# A nanobody against a Treponema RelE/ParE family toxin

The target is a RelE/ParE family toxin from a type II toxin-antitoxin system of Treponema, or possibly one domain of it.

Target sequence: MEVEKKIHADFFKTEQNNEPVRDFLKALSPEDKKSVGADIMAVEMSWPIGYPMVRKLDTDLWEVRTGISDKRIGRIMFTVSGNTMILLDLFDNCVVE

Starting nanobody, numbered sequentially along the chain: EVQLVESGGGLVQAGGSLRLFCAASGFTFSKAIMAWLRQAPGKRREWVALINRQGFAYYADSVKDRFTISRDNAKNTVSLQMNSLKPEDTAIYFCARLADFDDVLWGQGTQVTVSS

All structures and binding effects described here come from computation, not measurement.

## CDR3 and position 58 of CDR2

The first variant combines A99G and V104Q in the nanobody's CDR3. Ala99 grazes Lys34 and Ala38 on a target helix, while Val104 rests against target Val3 and Met41. The pair is predicted to be severely damaging, and no reliable binding pose emerges. Glycine may loosen the loop and glutamine may suit the nonpolar patch poorly, but the two effects cannot be separated.

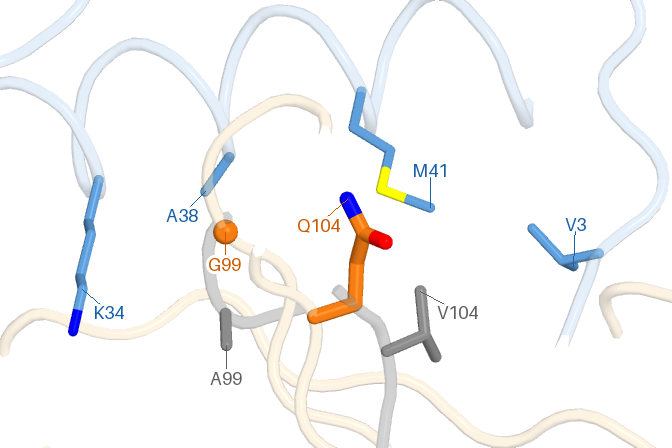
V104Q and A99G with target Val3, Lys34, Ala38 and Met41; old side chains are gray, new ones orange and target residues blue. The close-ups each come from a single predicted structure, whose polar contacts are dashed; the text goes by what most predictions agree on, which may be fewer bonds.

Y58R replaces a CDR2 tyrosine that lies against Ile49, Pro52 and Met53 of a target loop and hydrogen-bonds to the Met53 backbone. This variant underperforms the parent, the best design so far, in silico. Arginine keeps Ile49 and finds a hydrogen bond to the target's Pro48 backbone, but loses Pro52 and Met53. A flexible, charged chain probably covers this nonpolar loop less well than a ring.

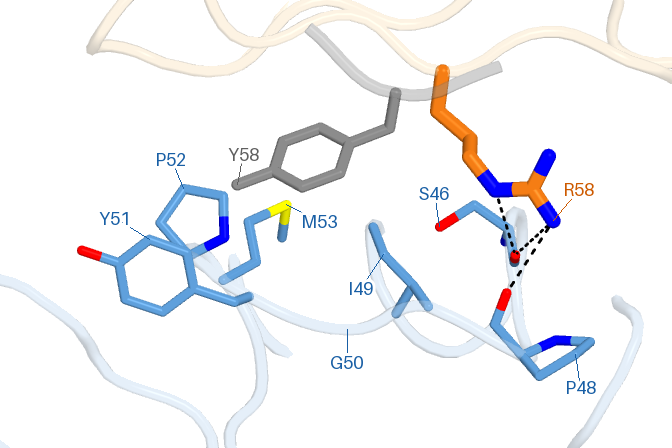
Y58R beside the target segment from Ser46 to Met53.

D100N removes the charge from a CDR3 residue that leans on target Lys34. The mutation is predicted to be tolerated, with no gain, and is not kept. Asparagine makes the same contact, suggesting that the charge contributes little despite the neighboring lysine.

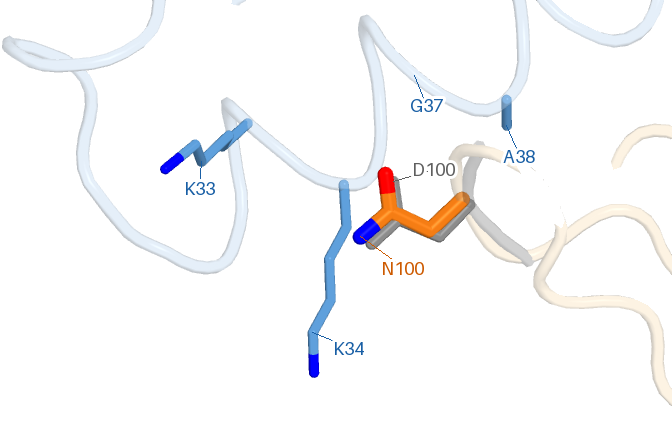
D100N with target Lys33, Lys34, Gly37 and Ala38.

Y58R is next paired with A99P, altering both the ring on the target loop and the alanine beside Lys34 and Ala38. The variant underperforms by a wide margin in silico, and its placement on the target becomes uncertain. Since Y58R alone is milder, proline probably adds to the harm, perhaps by constraining the CDR3 backbone.

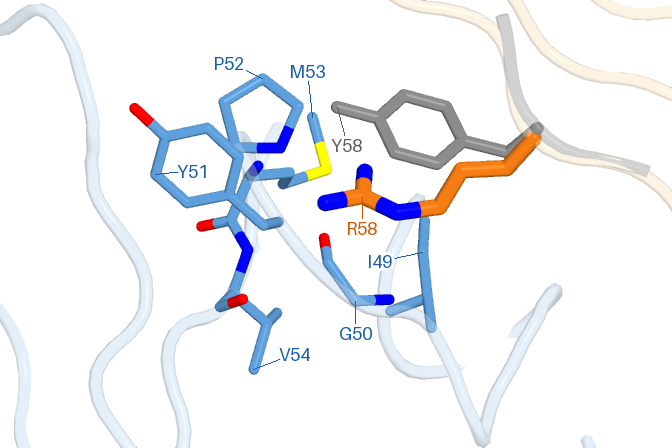
Y58R, with the variant laid onto the parent's pose, beside target Ile49 to Val54.

## The helix face and its charged neighbors

L98E puts an acid in place of the CDR3 leucine that covers Met41, Ala42 and Met45 on the target helix. The predicted damage is severe, leaving no dependable model of the complex. Burying a carboxylate means stripping away its water, and these nonpolar residues probably offer nothing in return.

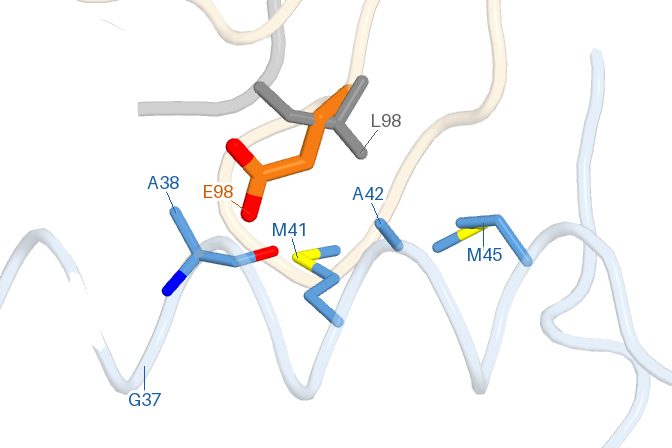
L98E with target Ala38, Met41, Ala42 and Met45.

D102A shortens a CDR3 aspartate that forms a salt bridge with target Lys5, close to the like charge of target Glu44. In silico, the variant falls far below the parent and has no well-defined pose. The salt bridge seems to be worth more than any relief from repulsion by Glu44.

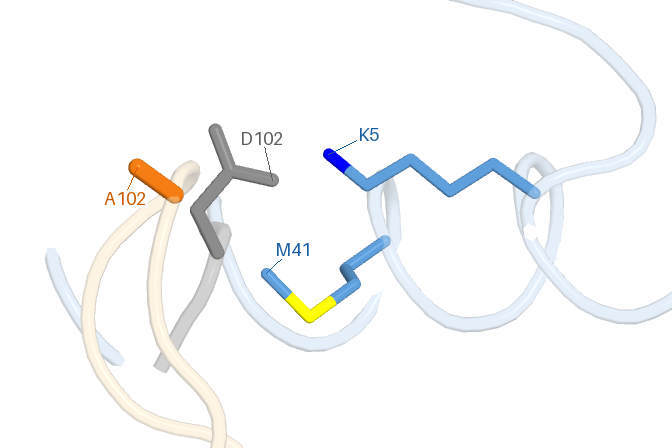
D102A with target Lys5 and Met41.

In CDR2, R53L replaces an arginine that pairs with target Asp39 and hydrogen-bonds to both the side chain and backbone of target Ser35. This is predicted to be highly damaging, and the nanobody cannot be placed with confidence. Leucine can supply none of these polar bonds, which likely anchor CDR2 to the helix.

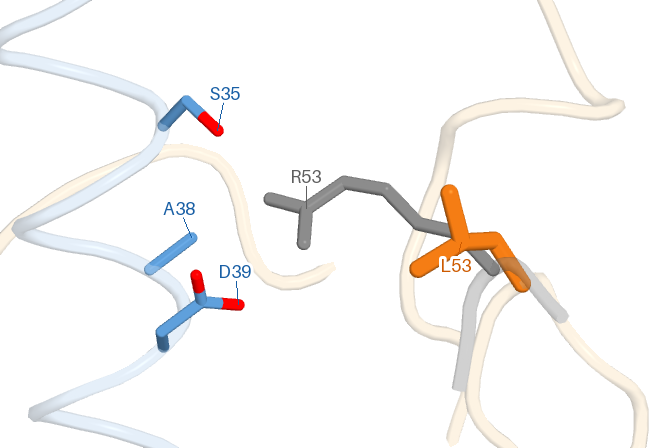
R53L with target Ser35, Ala38 and Asp39.

Y58V and D102Q together change the ring on the target's Ile49, Pro52 and Met53 and the acid paired with its Lys5. The combination greatly underperforms in silico, again without a trustworthy pose. Valine lacks tyrosine's reach and glutamine lacks aspartate's charge, so either or both could be responsible.

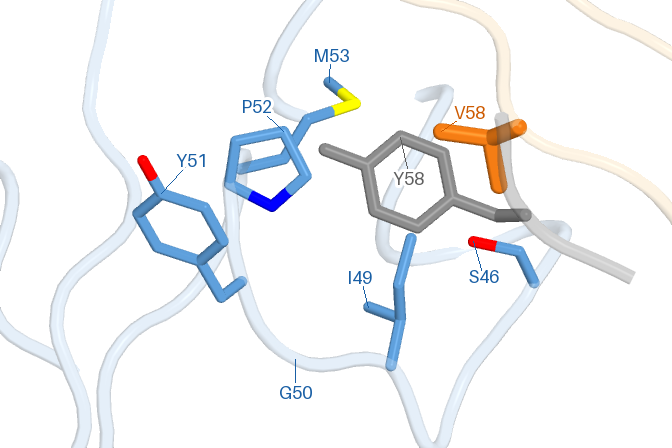
Y58V beside target Ser46 and Ile49 to Met53.

## CDR3 along the helix

D100G removes the side chain that leans on target Lys34. The variant outperforms the parent in silico and takes its place. Gly100 only brushes the target's Lys34, Gly37, Ala38 and Met41. Because asparagine made no difference here, the benefit probably comes from lost bulk or added backbone freedom, either of which could let CDR3 settle against the helix.

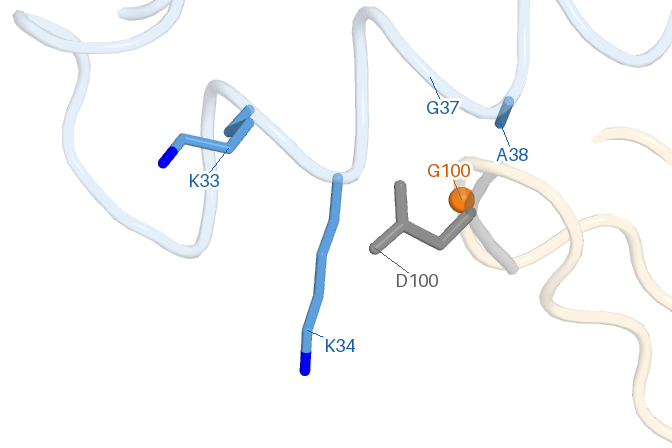
D100G with target Lys33, Lys34, Gly37 and Ala38.

On this Gly100 parent, L98Y enlarges the residue covering target Met41, Ala42 and Met45. It is predicted to be neutral and is not carried forward. Tyrosine keeps all three contacts and adds Ala38, but the nanobody's framework residues Leu37 and Trp47 lose their hold on Met45. The patch apparently accepts a ring more readily than a charge, with gains and losses canceling.

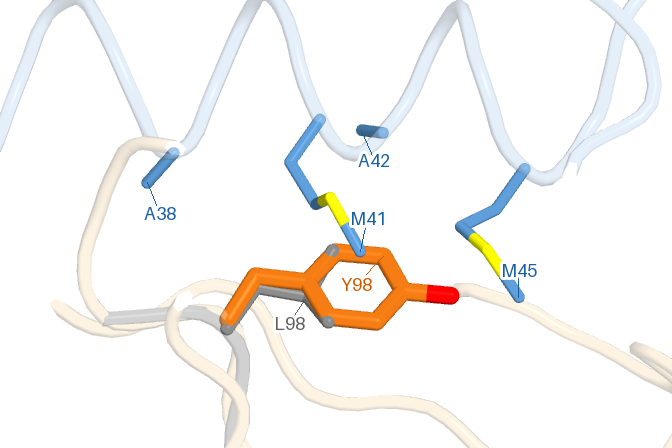
L98Y with target Ala38, Met41, Ala42 and Met45.

D102Y exchanges the partner of target Lys5 for an aromatic residue. The variant underperforms heavily in silico. Tyrosine merely skims target Lys5, Ala9 and Met41, and framework Arg45 loses a backbone hydrogen bond to target Glu4. Elsewhere, the nanobody's Lys31 pairs with target Glu31 and its Val104 meets Met41, but these gains seem unable to replace the Lys5 salt bridge.

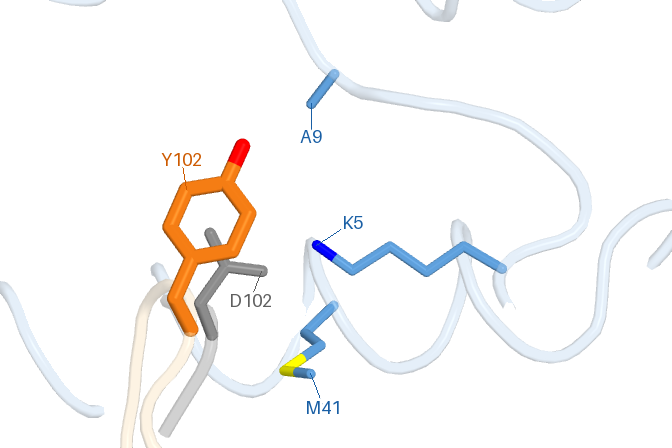
D102Y with target Lys5, Ala9 and Met41.

## CDR1, CDR2 and position 99

Y58L substitutes an aliphatic side chain for the tyrosine that spans target Ile49, Pro52 and Met53. The mutation is predicted to be damaging. Leucine retains Ile49 and Met53 but loses Pro52 and the backbone hydrogen bond, although nanobody Val104 gains contact with Met41. Together with the arginine result, this suggests that the loop favors tyrosine's combination of a broad ring and a polar tip.

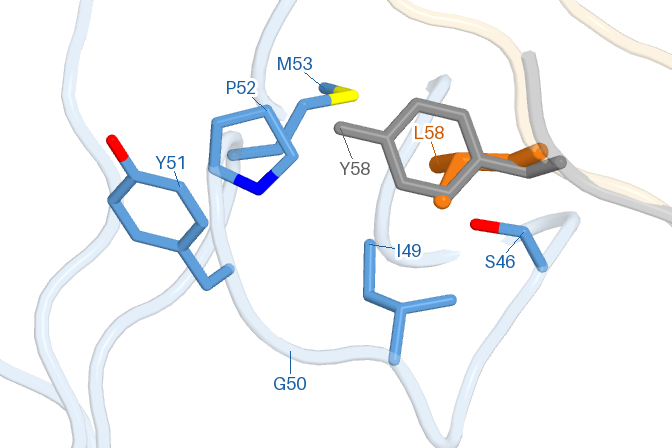
Y58L beside target Ser46 and Ile49 to Met53.

I33V trims a CDR1 residue resting on target Ala38 and Asp39, while A99V enlarges the alanine beside Lys34 and Ala38. This variant underperforms in silico. Val33 no longer reaches Asp39, and Val99 makes only glancing contacts. The nanobody's Leu98 and Val104 gain some packing, but its Arg53 loses both hydrogen bonds to Ser35 and its Arg45 loses the bond to Glu4. Those polar losses may explain the decline, though neither mutation can be singled out.

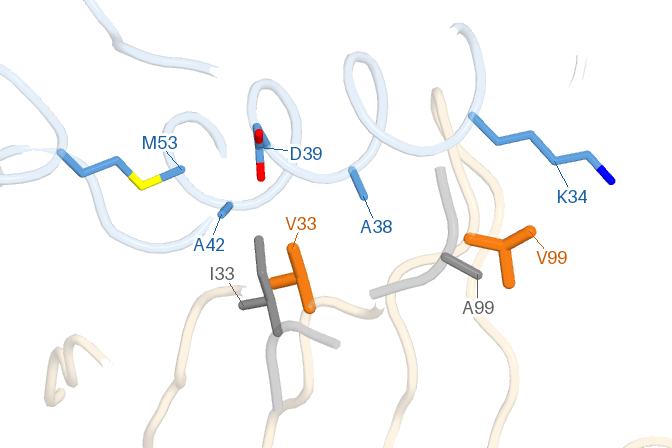
I33V and A99V with target Lys34, Ala38, Asp39, Ala42 and Met53.

A57P changes a CDR2 residue with no lasting target contact, and A99S adds a hydroxyl to the residue grazing target Lys34 and Ala38. The pair is predicted to be advantageous, and both mutations join Gly100 in the parent. Neither makes a new contact, while target Met41 gains nanobody Val104 as a neighbor and loses Leu98. The contacts do not explain the gain. An effect on loop shape is possible, from either mutation or both.

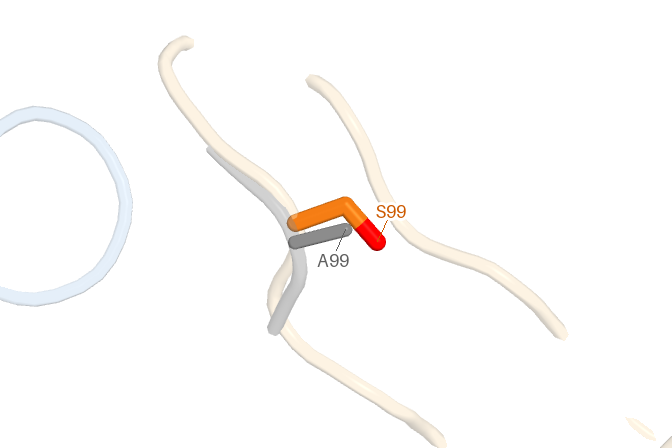
A99S, with no target residue close enough to be drawn.

## CDR3 between Lys5 and the helix

D102E lengthens the acid paired with target Lys5 by one methylene group. Compared with the new parent, it underperforms in silico. Glutamate loses the salt bridge and only brushes Lys5 and Met41. Negative charge alone thus appears insufficient, and aspartate's shorter reach probably positions the carboxylate better.

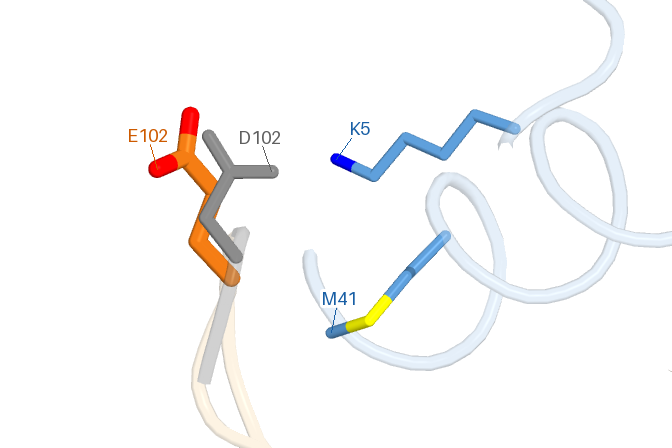
D102E with target Lys5 and Met41.

L98I accompanies D102A in the next variant. In the parent, Leu98 rests on target Ala42 and Met45, and Asp102 pairs with Lys5. The combination is predicted to be damaging. Ile98 adds Ala38 and Met41 to its contacts, but Ala102 has no salt bridge and framework Leu37 loses Met45. The decline is milder than for D102A in the starting design, though isoleucine cannot be credited because the parent has also changed.

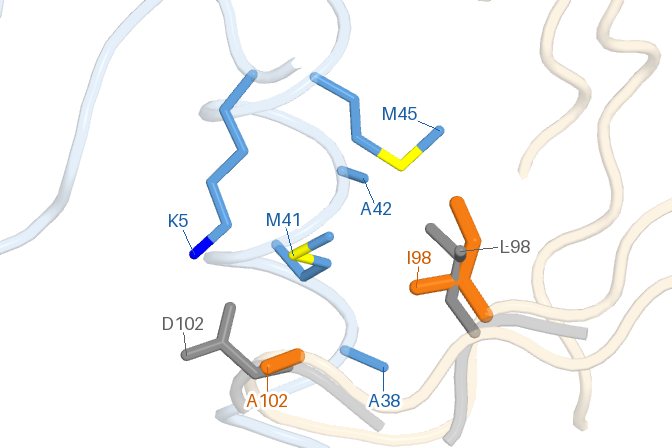
L98I and D102A with target Lys5, Ala38, Met41, Ala42 and Met45.

## The rim of the interface

K31R alters a CDR1 lysine in faint contact with target Glu31, and S99Q lengthens the serine beside target Lys34 and Ala38. The variant matches the parent in silico, and neither mutation is kept. Arg31 forms a salt bridge with target Asp70, Gln99 keeps the same light contacts, and nanobody Leu98 picks up Ala38. A salt bridge at the rim may be worth little because water competes for both charges, or the two mutations may offset each other.

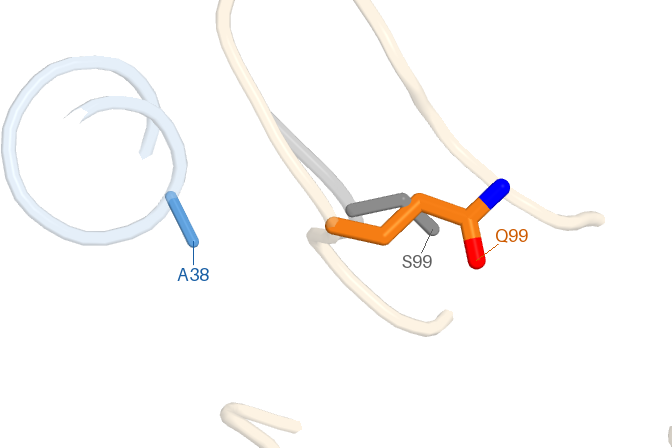
S99Q with target Ala38.

N52D introduces a charge at a CDR2 position that lightly touches target Pro52 and Met53. The variant outperforms the parent in silico and replaces it. Aspartate keeps the same faint contacts, and framework Trp106 gains packing against target Met1. That distant change offers no clear explanation. The acid might help organize CDR2 beside the nanobody's Arg53, but this is conjecture.

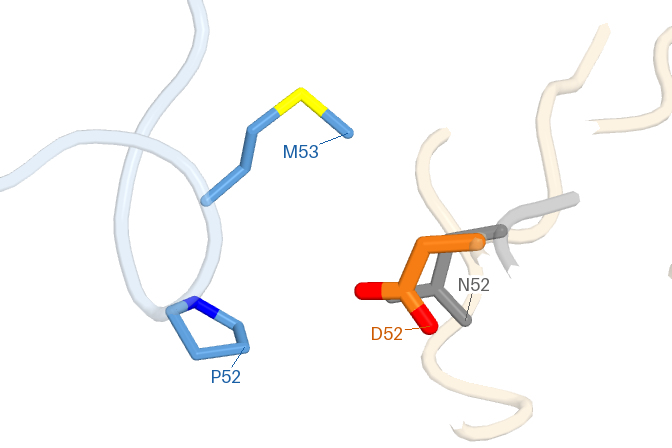
N52D with target Pro52 and Met53.

Q54E places an acid at a nearby CDR2 position that has no persistent target contact. It is predicted to be tolerated without benefit, so Gln54 stays. Glutamate likewise finds no partner on the target, which probably explains why the charge matters so little.

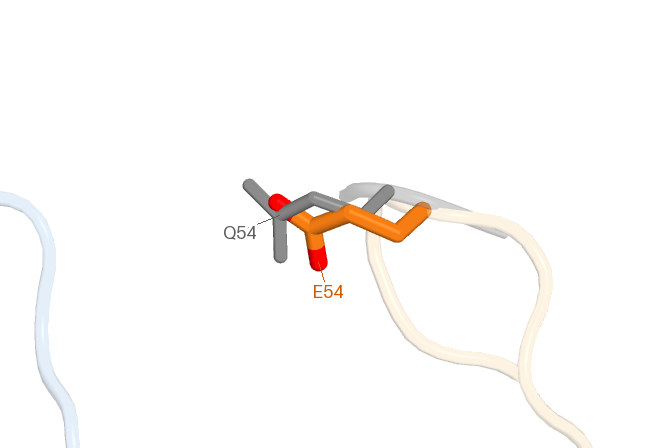
Q54E, with no target residue close enough to be drawn.

## What the target favors

The best design carries N52D, A57P, A99S and D100G. It far outperforms the starting nanobody in silico, and its interface is modelled with confidence.

Final sequence: EVQLVESGGGLVQAGGSLRLFCAASGFTFSKAIMAWLRQAPGKRREWVALIDRQGFPYYADSVKDRFTISRDNAKNTVSLQMNSLKPEDTAIYFCARLSGFDDVLWGQGTQVTVSS

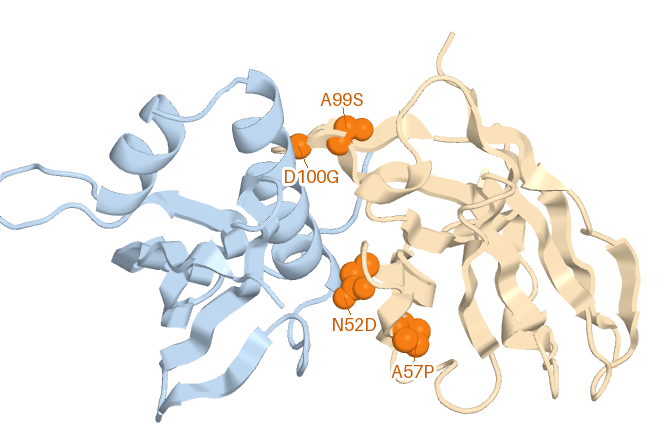
The final complex, with the target pale blue, the nanobody pale orange and side chains that differ from the start as orange spheres.

The predictions favor a binder that covers the nonpolar face of the target helix and secures it with specific polar bonds. Position 98 should present an uncharged, largely hydrophobic side chain, such as leucine or tyrosine, to target Met41, Ala42 and Met45. Arg53 supplies the bonds to target Ser35 and Asp39. Position 102 favors aspartate for its salt bridge to target Lys5, and position 58 favors tyrosine against the loop bearing Ile49, Pro52 and Met53.

Other modelled contacts are not tested individually. Nanobody Ile33, Leu37, Trp47, Leu50 and Phe101 extend the packing along the helix, and Phe56 rests on target Pro52. Framework Arg44, Arg45 and Trp106 hold the target's first three residues.

The predicted gains come from positions that touch the target lightly or not at all: glycine at 100, aspartate at 52, and Pro57 with Ser99 as a pair. The predictions argue against an acid at 98, leucine at 53, and replacing Tyr58 or Asp102, even with a substitute as conservative as glutamate for aspartate.